# Mutating a minibinder against a Parafrankia O-methyltransferase domain-containing protein

The target was an O-methyltransferase domain-containing protein from Parafrankia sp. EUN1f, possibly represented here by a single domain. Its site comprised a strand near the N-terminus with flanking loops, neighbouring strands and one face of a helix.

Target sequence: MLAGVNTTEAVVAASMLNELFHPDAQTAVQWLKILRDTLPDRVLVVVDYYGVLGHSPEPPPRRALHDWIQAISSQGIPPPDLDAWESVYHEAGCELLHAVEDSQAGVFIHFIRLTAADRASTGLQ

Starting sequence of the 64-residue binder: MSIEEVLEMLAKFLKKSKDVVGAYIILDDNALRVDMRDGSTKLLVLRPDPEHKVFIITIFELEN

The binder's fourth strand paired with the target's N-terminal strand, and its first helix lay against the nearby sheet. All structures and effects on binding described here were computed, not measured. Mutations refer to the binder, and each trial was built on and compared with the best design so far.

## The interface rim

In trial 1, L43M, K53N and V54I together were predicted to impair binding. On the fourth strand, binder Val54 had nestled against target Val11, Val12, Ala13 and Trp31, and Lys53 had grazed target Met16; the binder's third-strand Leu43 had no stable contact. Isoleucine may have crowded the site of Val54, but the mutant could not be placed reliably and no mutation was isolated. None was kept.

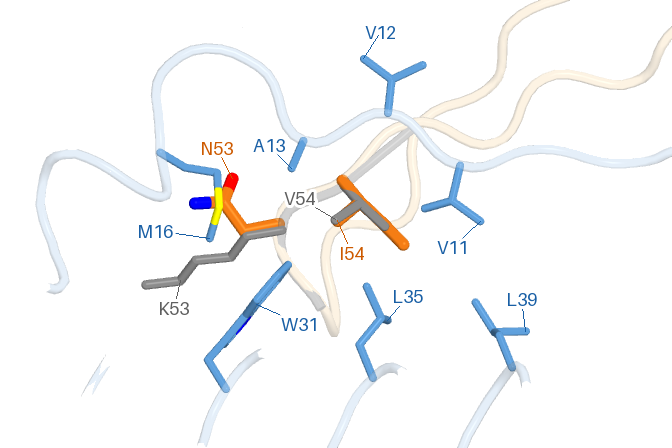
V54I and K53N near target Val11, Val12, Ala13, Met16 and Trp31, with old side chains gray, new ones orange and target residues blue. In every panel, a dashed line is a polar contact in that particular model; the text counts only contacts that most of the models share.

Trial 2, M1P, left predicted binding essentially unchanged. Like methionine, proline at the binder's N-terminus rested against target Ala14 and Ser15, suggesting that this contact did not need a long side chain. Methionine was retained.

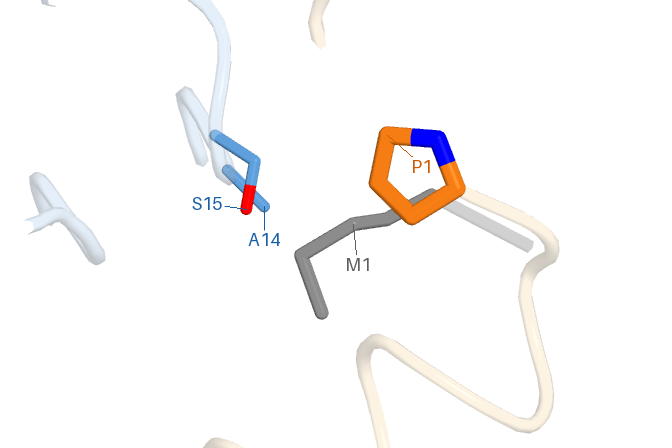
M1P beside target Ala14 and Ser15.

With D19E and H52F in trial 3, predicted affinity increased, and both were carried forward. Binder loop residue His52 had touched Leu35 and Thr38 of the target helix; phenylalanine also reached Trp31 and Ile34. A nonpolar ring plausibly suited this largely hydrophobic face. Neither acid at binder position 19 made steady contact, so H52F was the likelier, though unproven, contributor.

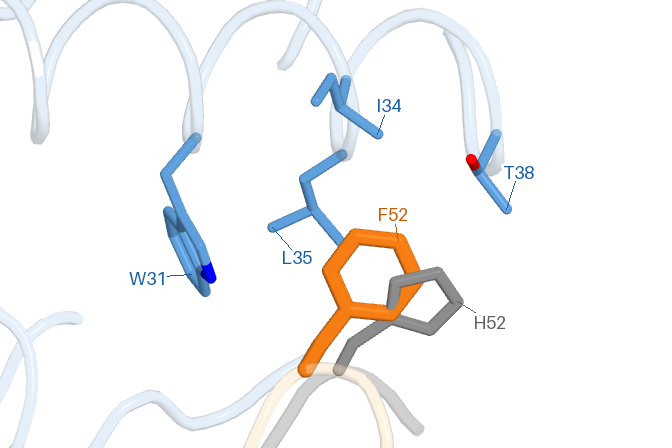
H52F with target Trp31, Ile34, Leu35 and Thr38.

R47Q, in trial 4, was predicted to impair binding and was discarded. Arg47, on the binder's third strand, formed a salt bridge with target Glu9 in the starting model, although it only brushed that residue in the best design so far. Glutamine lost the contact, and backbone pairing along the fourth strand shifted. A positive charge near Glu9 may therefore have helped.

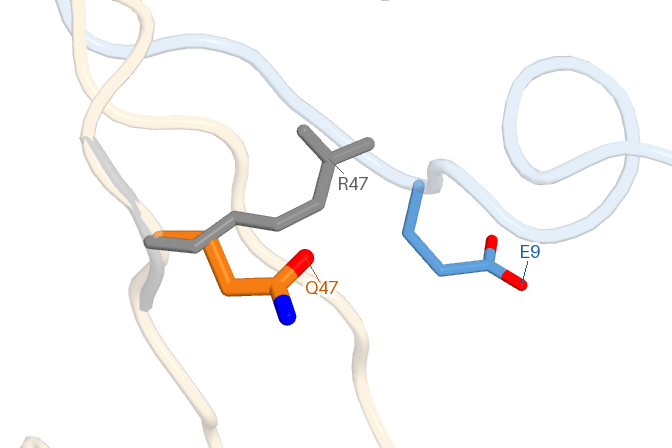
R47Q near target Glu9.

## The paired strand and its surroundings

Trial 5 combined I57H and E61H, and predicted affinity decreased sharply. Binder Ile57 had lain against target Ala10 and Val12, with a backbone hydrogen bond to Ala10, while binder Glu61 had packed and paired with target Asn6. No dependable pose emerged for the mutant. A polar ring may have suited the nonpolar surroundings of position 57 poorly, but the two effects were inseparable. Both mutations were dropped.

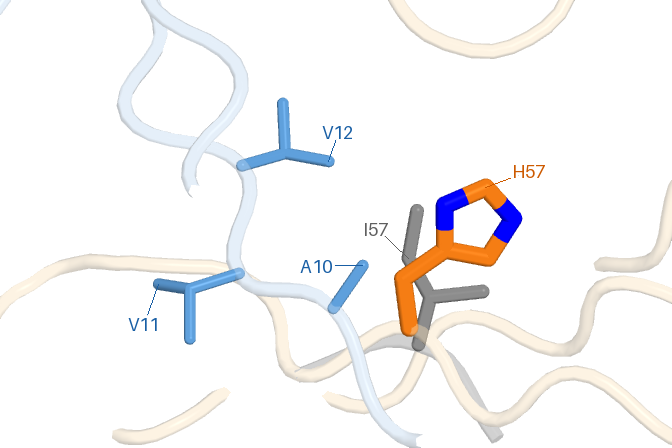
I57H near target Ala10, Val11 and Val12.

Trial 6 combined V6T, K12Y and I57M, and predicted affinity increased sharply. In the binder helix, Tyr12 packed against and hydrogen-bonded to target Asp102, where lysine had made no lasting contact. Thr6 touched target Ala14, whereas valine had touched Val12, and binder Phe13 exchanged target Phe111 for Val107 and Phe108. On the strand, Met57 preserved isoleucine's contacts. The tyrosine bond was an attractive explanation, but no mutation was tested alone. All three were carried forward.

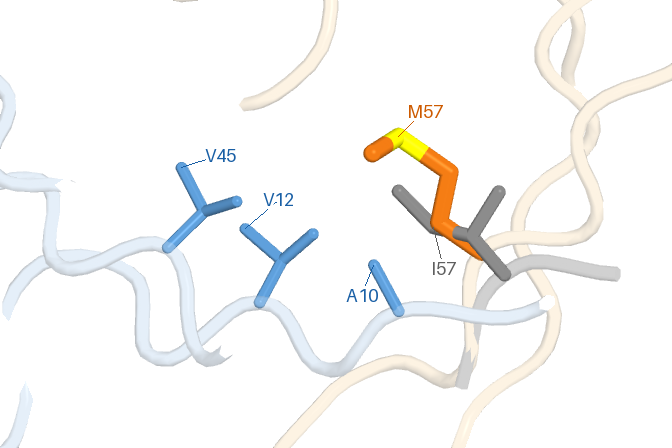
I57M with target Ala10, Val12 and Val45.

In trial 7, E63P was predicted to improve binding and was adopted. Neither residue at this loop position near the binder's C-terminus touched the target consistently, so contacts did not explain the result. Proline might have stiffened the tail, or removing a negative charge might have helped.

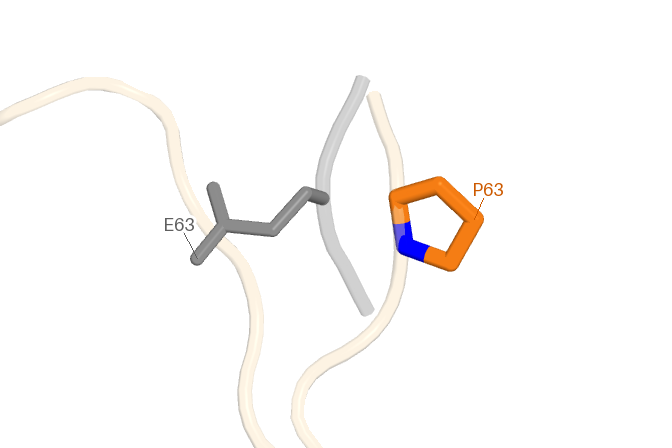
E63P, with no target residue close enough to be drawn.

Predicted binding was about the same with K16R and K53R in trial 8, and neither was kept. Binder helix position 16 moved its contact from target Val100 to Asp102. Binder Arg53 lay more fully against target Met16 and formed a salt bridge with target Glu19. Exposed charge pairs compete with water, which may explain the lack of net benefit.

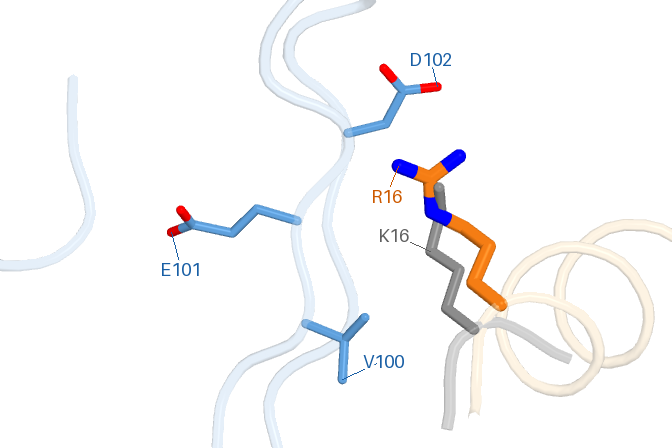
K16R near target Val100, Glu101 and Asp102.

M57Q, in trial 9, greatly reduced predicted binding and was rejected. Glutamine on the binder strand kept both the backbone bond to target Ala10 and the packing against Ala10 and Val12. Since it resembles methionine in size, the likely cost was burying a polar amide among nonpolar side chains, consistent with the earlier histidine variant.

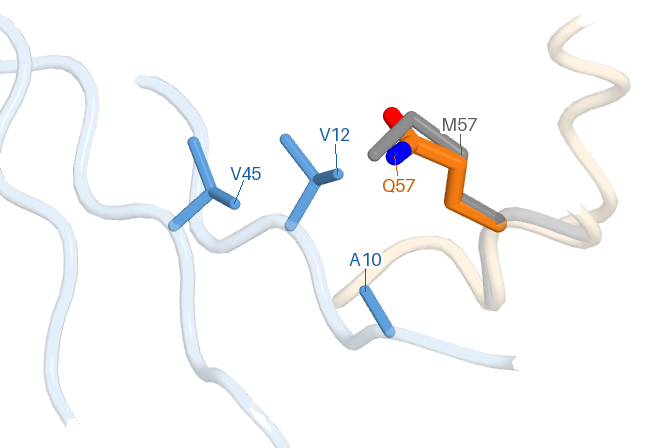
M57Q with target Ala10, Val12 and Val45.

In trial 10, F55K was predicted to impair binding, so phenylalanine stayed. Both residues at this binder strand position made the same backbone hydrogen bond to target Val12, leaving no contact change to explain the outcome. The ring may have supported the binder's fold or shielded the paired strands from water.

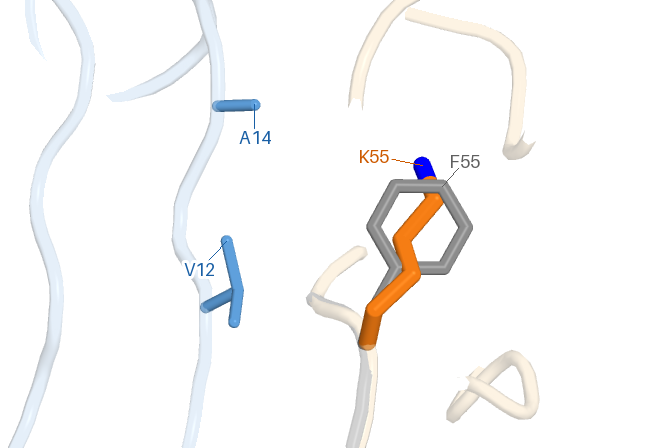
F55K near target Val12 and Ala14.

Predicted affinity decreased steeply with L10Y and F55W in trial 11, and both were discarded. Leu10, in the binder helix, had lightly touched target Val45, Val47 and Ile109; tyrosine pressed against Ile109. Binder Trp55 kept the backbone bond and added packing on target Val12, while binder Lys16 lost target Val100. The larger rings may have displaced the helix, although this trial could not apportion the loss.

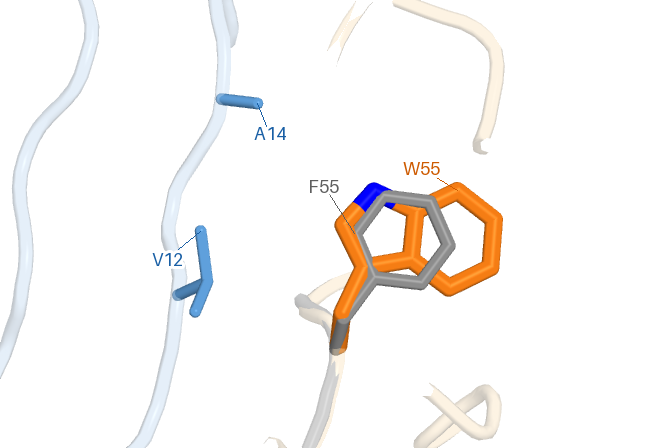
F55W near target Val12 and Ala14.

## The binder helix and the target sheet

Trial 12, L10D, was predicted to impair binding severely and was not kept. Binder Asp10 made only glancing contacts with target Val12, Val45, Val47 and Ile109, much as leucine had with the latter three. Placing a charge in this hydrophobic space probably carried a high desolvation cost.

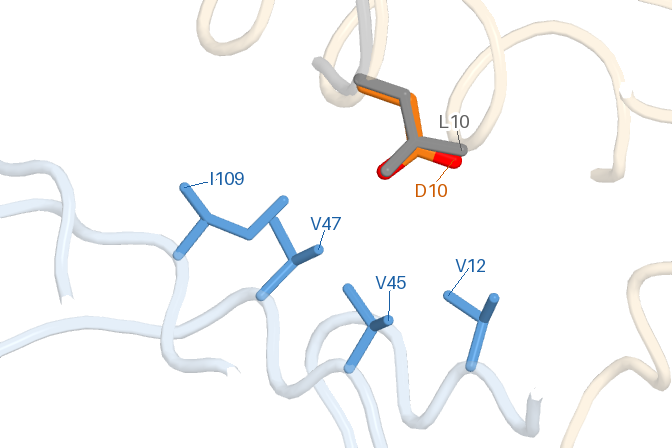
L10D among target Val12, Val45, Val47 and Ile109.

L10Y alone, in trial 13, also greatly reduced predicted binding, and leucine remained. Again binder Tyr10 met target Ile109, and binder Lys16 parted from target Val100. With the aspartate result, this suggested a space suited to a moderately sized nonpolar residue. L10Y was sufficient for a loss like that in trial 11, leaving the effect of F55W unresolved.

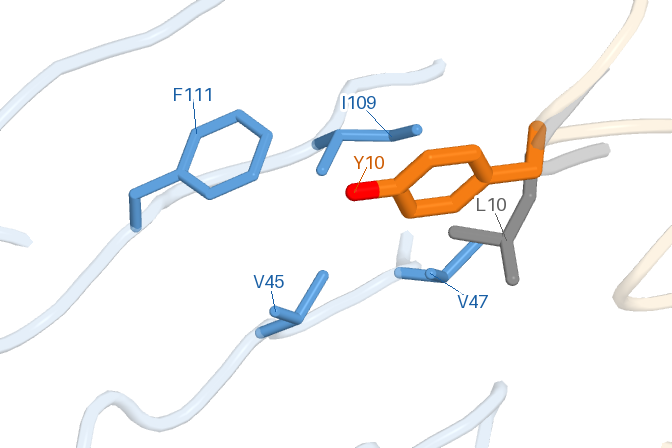
L10Y with target Val45, Val47, Ile109 and Phe111.

Predicted affinity decreased when L10M and F13W were combined in trial 14. Binder Phe13 had covered target Val100, Glu101, Val107, Phe108 and Ile109, and tryptophan added Asp102. However, binder Met10 made no steady contact, and binder Lys16 lost target Val100. Either mutation could have disturbed the seating of the helix, and neither was retained.

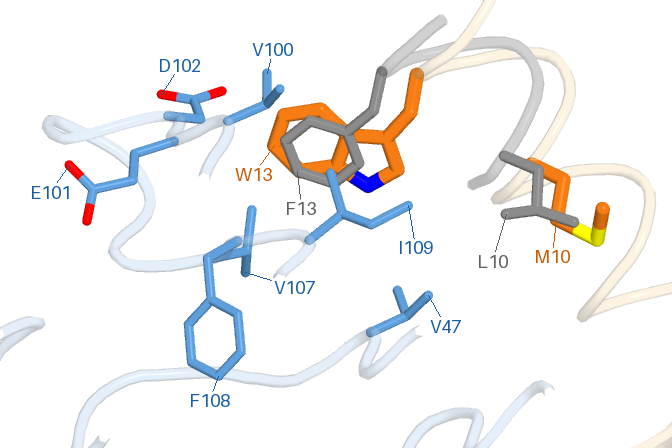
F13W and L10M near target Val47, Val100, Asp102, Val107, Phe108 and Ile109.

In trial 15, Y12L with K16R was predicted to impair binding, and the pair was dropped. Binder Leu12 lost tyrosine's hydrogen bond and packing with target Asp102, while binder Arg16 traded target Val100 for a hydrogen bond to the Glu101 backbone. Because K16R had been tolerated in trial 8, albeit alongside another mutation, losing the tyrosine was the more probable cause.

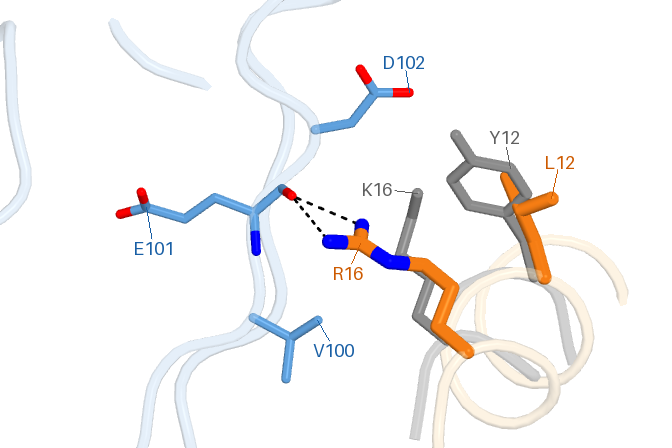
K16R and Y12L near target Val100, Glu101 and Asp102.

## Aromatic positions across the interface

F52A, in trial 16, reduced predicted binding and was rejected. The binder's phenylalanine had spanned target Trp31, Ile34, Leu35 and Thr38, whereas alanine scarcely reached Trp31. This single mutation supported the inference that a large hydrophobic side chain was useful against the target helix.

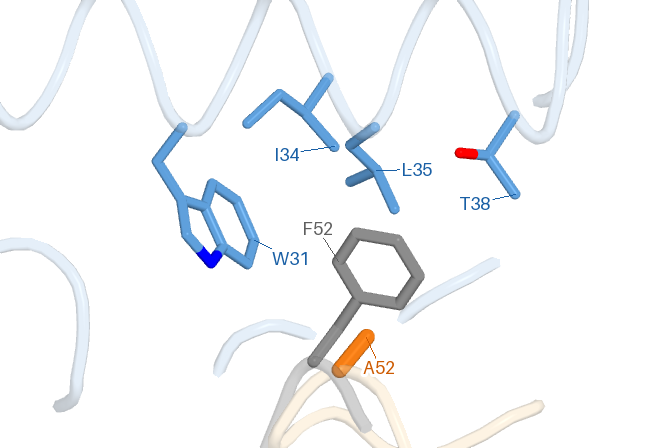
F52A facing target Trp31, Ile34, Leu35 and Thr38.

With F55R in trial 17, predicted affinity decreased greatly, and phenylalanine was again retained. The backbone bond to target Val12 survived, but neighbouring binder Val54 lost its packing on that residue. As with lysine, a long charged side chain seemed a poor replacement for the ring, though contacts explained little of the size of the loss.

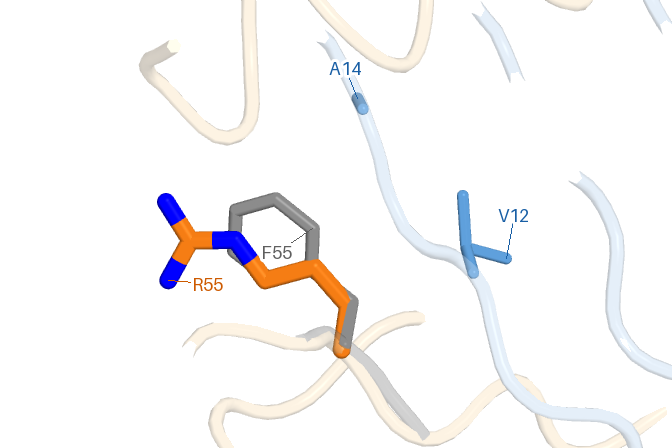
F55R near target Val12 and Ala14.

Trial 18 combined K16E, L43Y and F55Q, which were predicted to impair binding and were discarded. Binder Glu16 lost target Val100 and may have been repelled by target Glu101 and Asp102. Binder Tyr43, like leucine, had no stable contact, and binder Gln55 kept the backbone bond to target Val12. Another polar residue at position 55 fitted the earlier losses, but its share was unknown.

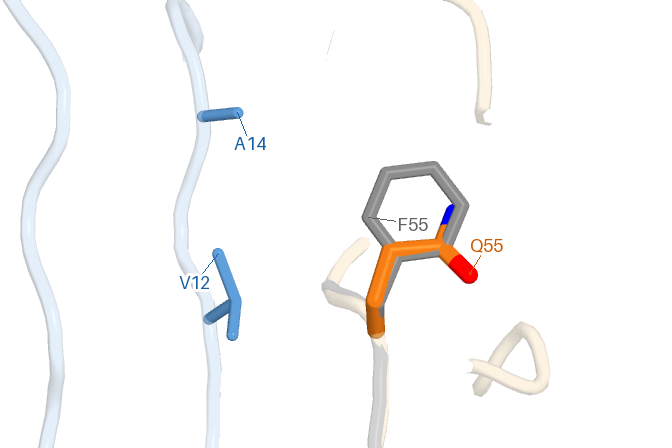
F55Q near target Val12 and Ala14.

Predicted binding was much reduced by F13H and F60H in trial 19, and neither was kept. Binder His13 retained target Val107, Phe108 and Ile109 but lost Val100 and Glu101. Binder Phe60, on the fourth strand, had touched target Leu2, Val5 and Thr7; histidine reached only Thr7. Smaller, more polar rings apparently covered both patches less well, and a new salt bridge from binder Lys16 to target Asp102 did not compensate.

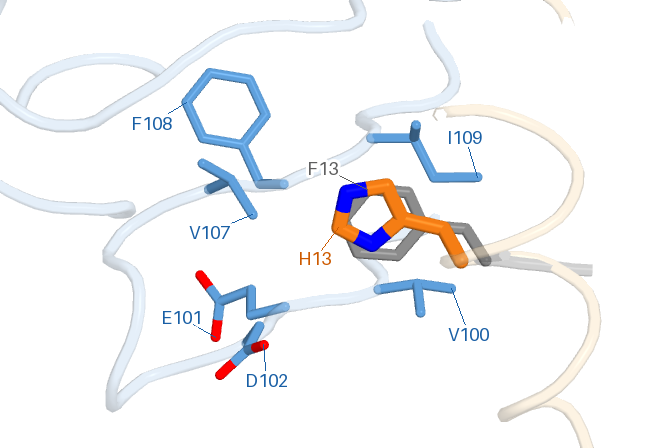
F13H with target Val100, Glu101, Asp102, Val107, Phe108 and Ile109.

## What the target wants from a binder

The overall best design, from trial 7, carried V6T, K12Y, D19E, H52F, I57M and E63P. Its interface was modelled with confidence, and its predicted binding was far better than that of the starting design.

Final sequence: MSIEETLEMLAYFLKKSKEVVGAYIILDDNALRVDMRDGSTKLLVLRPDPEFKVFIMTIFELPN

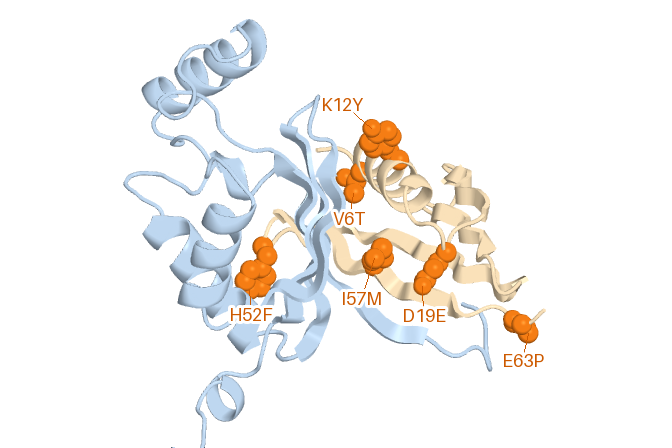
The final complex, with the target pale blue, the binder pale orange and side chains that differ from the start as orange spheres.

The predictions favored a binder strand paired through positions 55, 57, 59 and 61 with the backbone of target Val12, Ala10, Thr8 and Asn6. On that strand, they favored phenylalanine at 55 and a nonpolar residue such as methionine at 57, with Val54 and Phe60 also supported, though only by combined mutations. Nearby, binder Phe52 suited the target helix, Arg47 complemented target Glu9, and Pro63 helped without direct contact.

In the binder helix, they favored leucine at 10 and, less directly, phenylalanine at 13 over the target's hydrophobic sheet and tyrosine at 12 beside target Asp102. They disfavored charge or a bulky ring at 10, a small side chain at 52, positive charge at 55 and a polar side chain at 57. Additional contacts alone did not ensure higher predicted affinity; matching the size and polarity of each site appeared to matter more.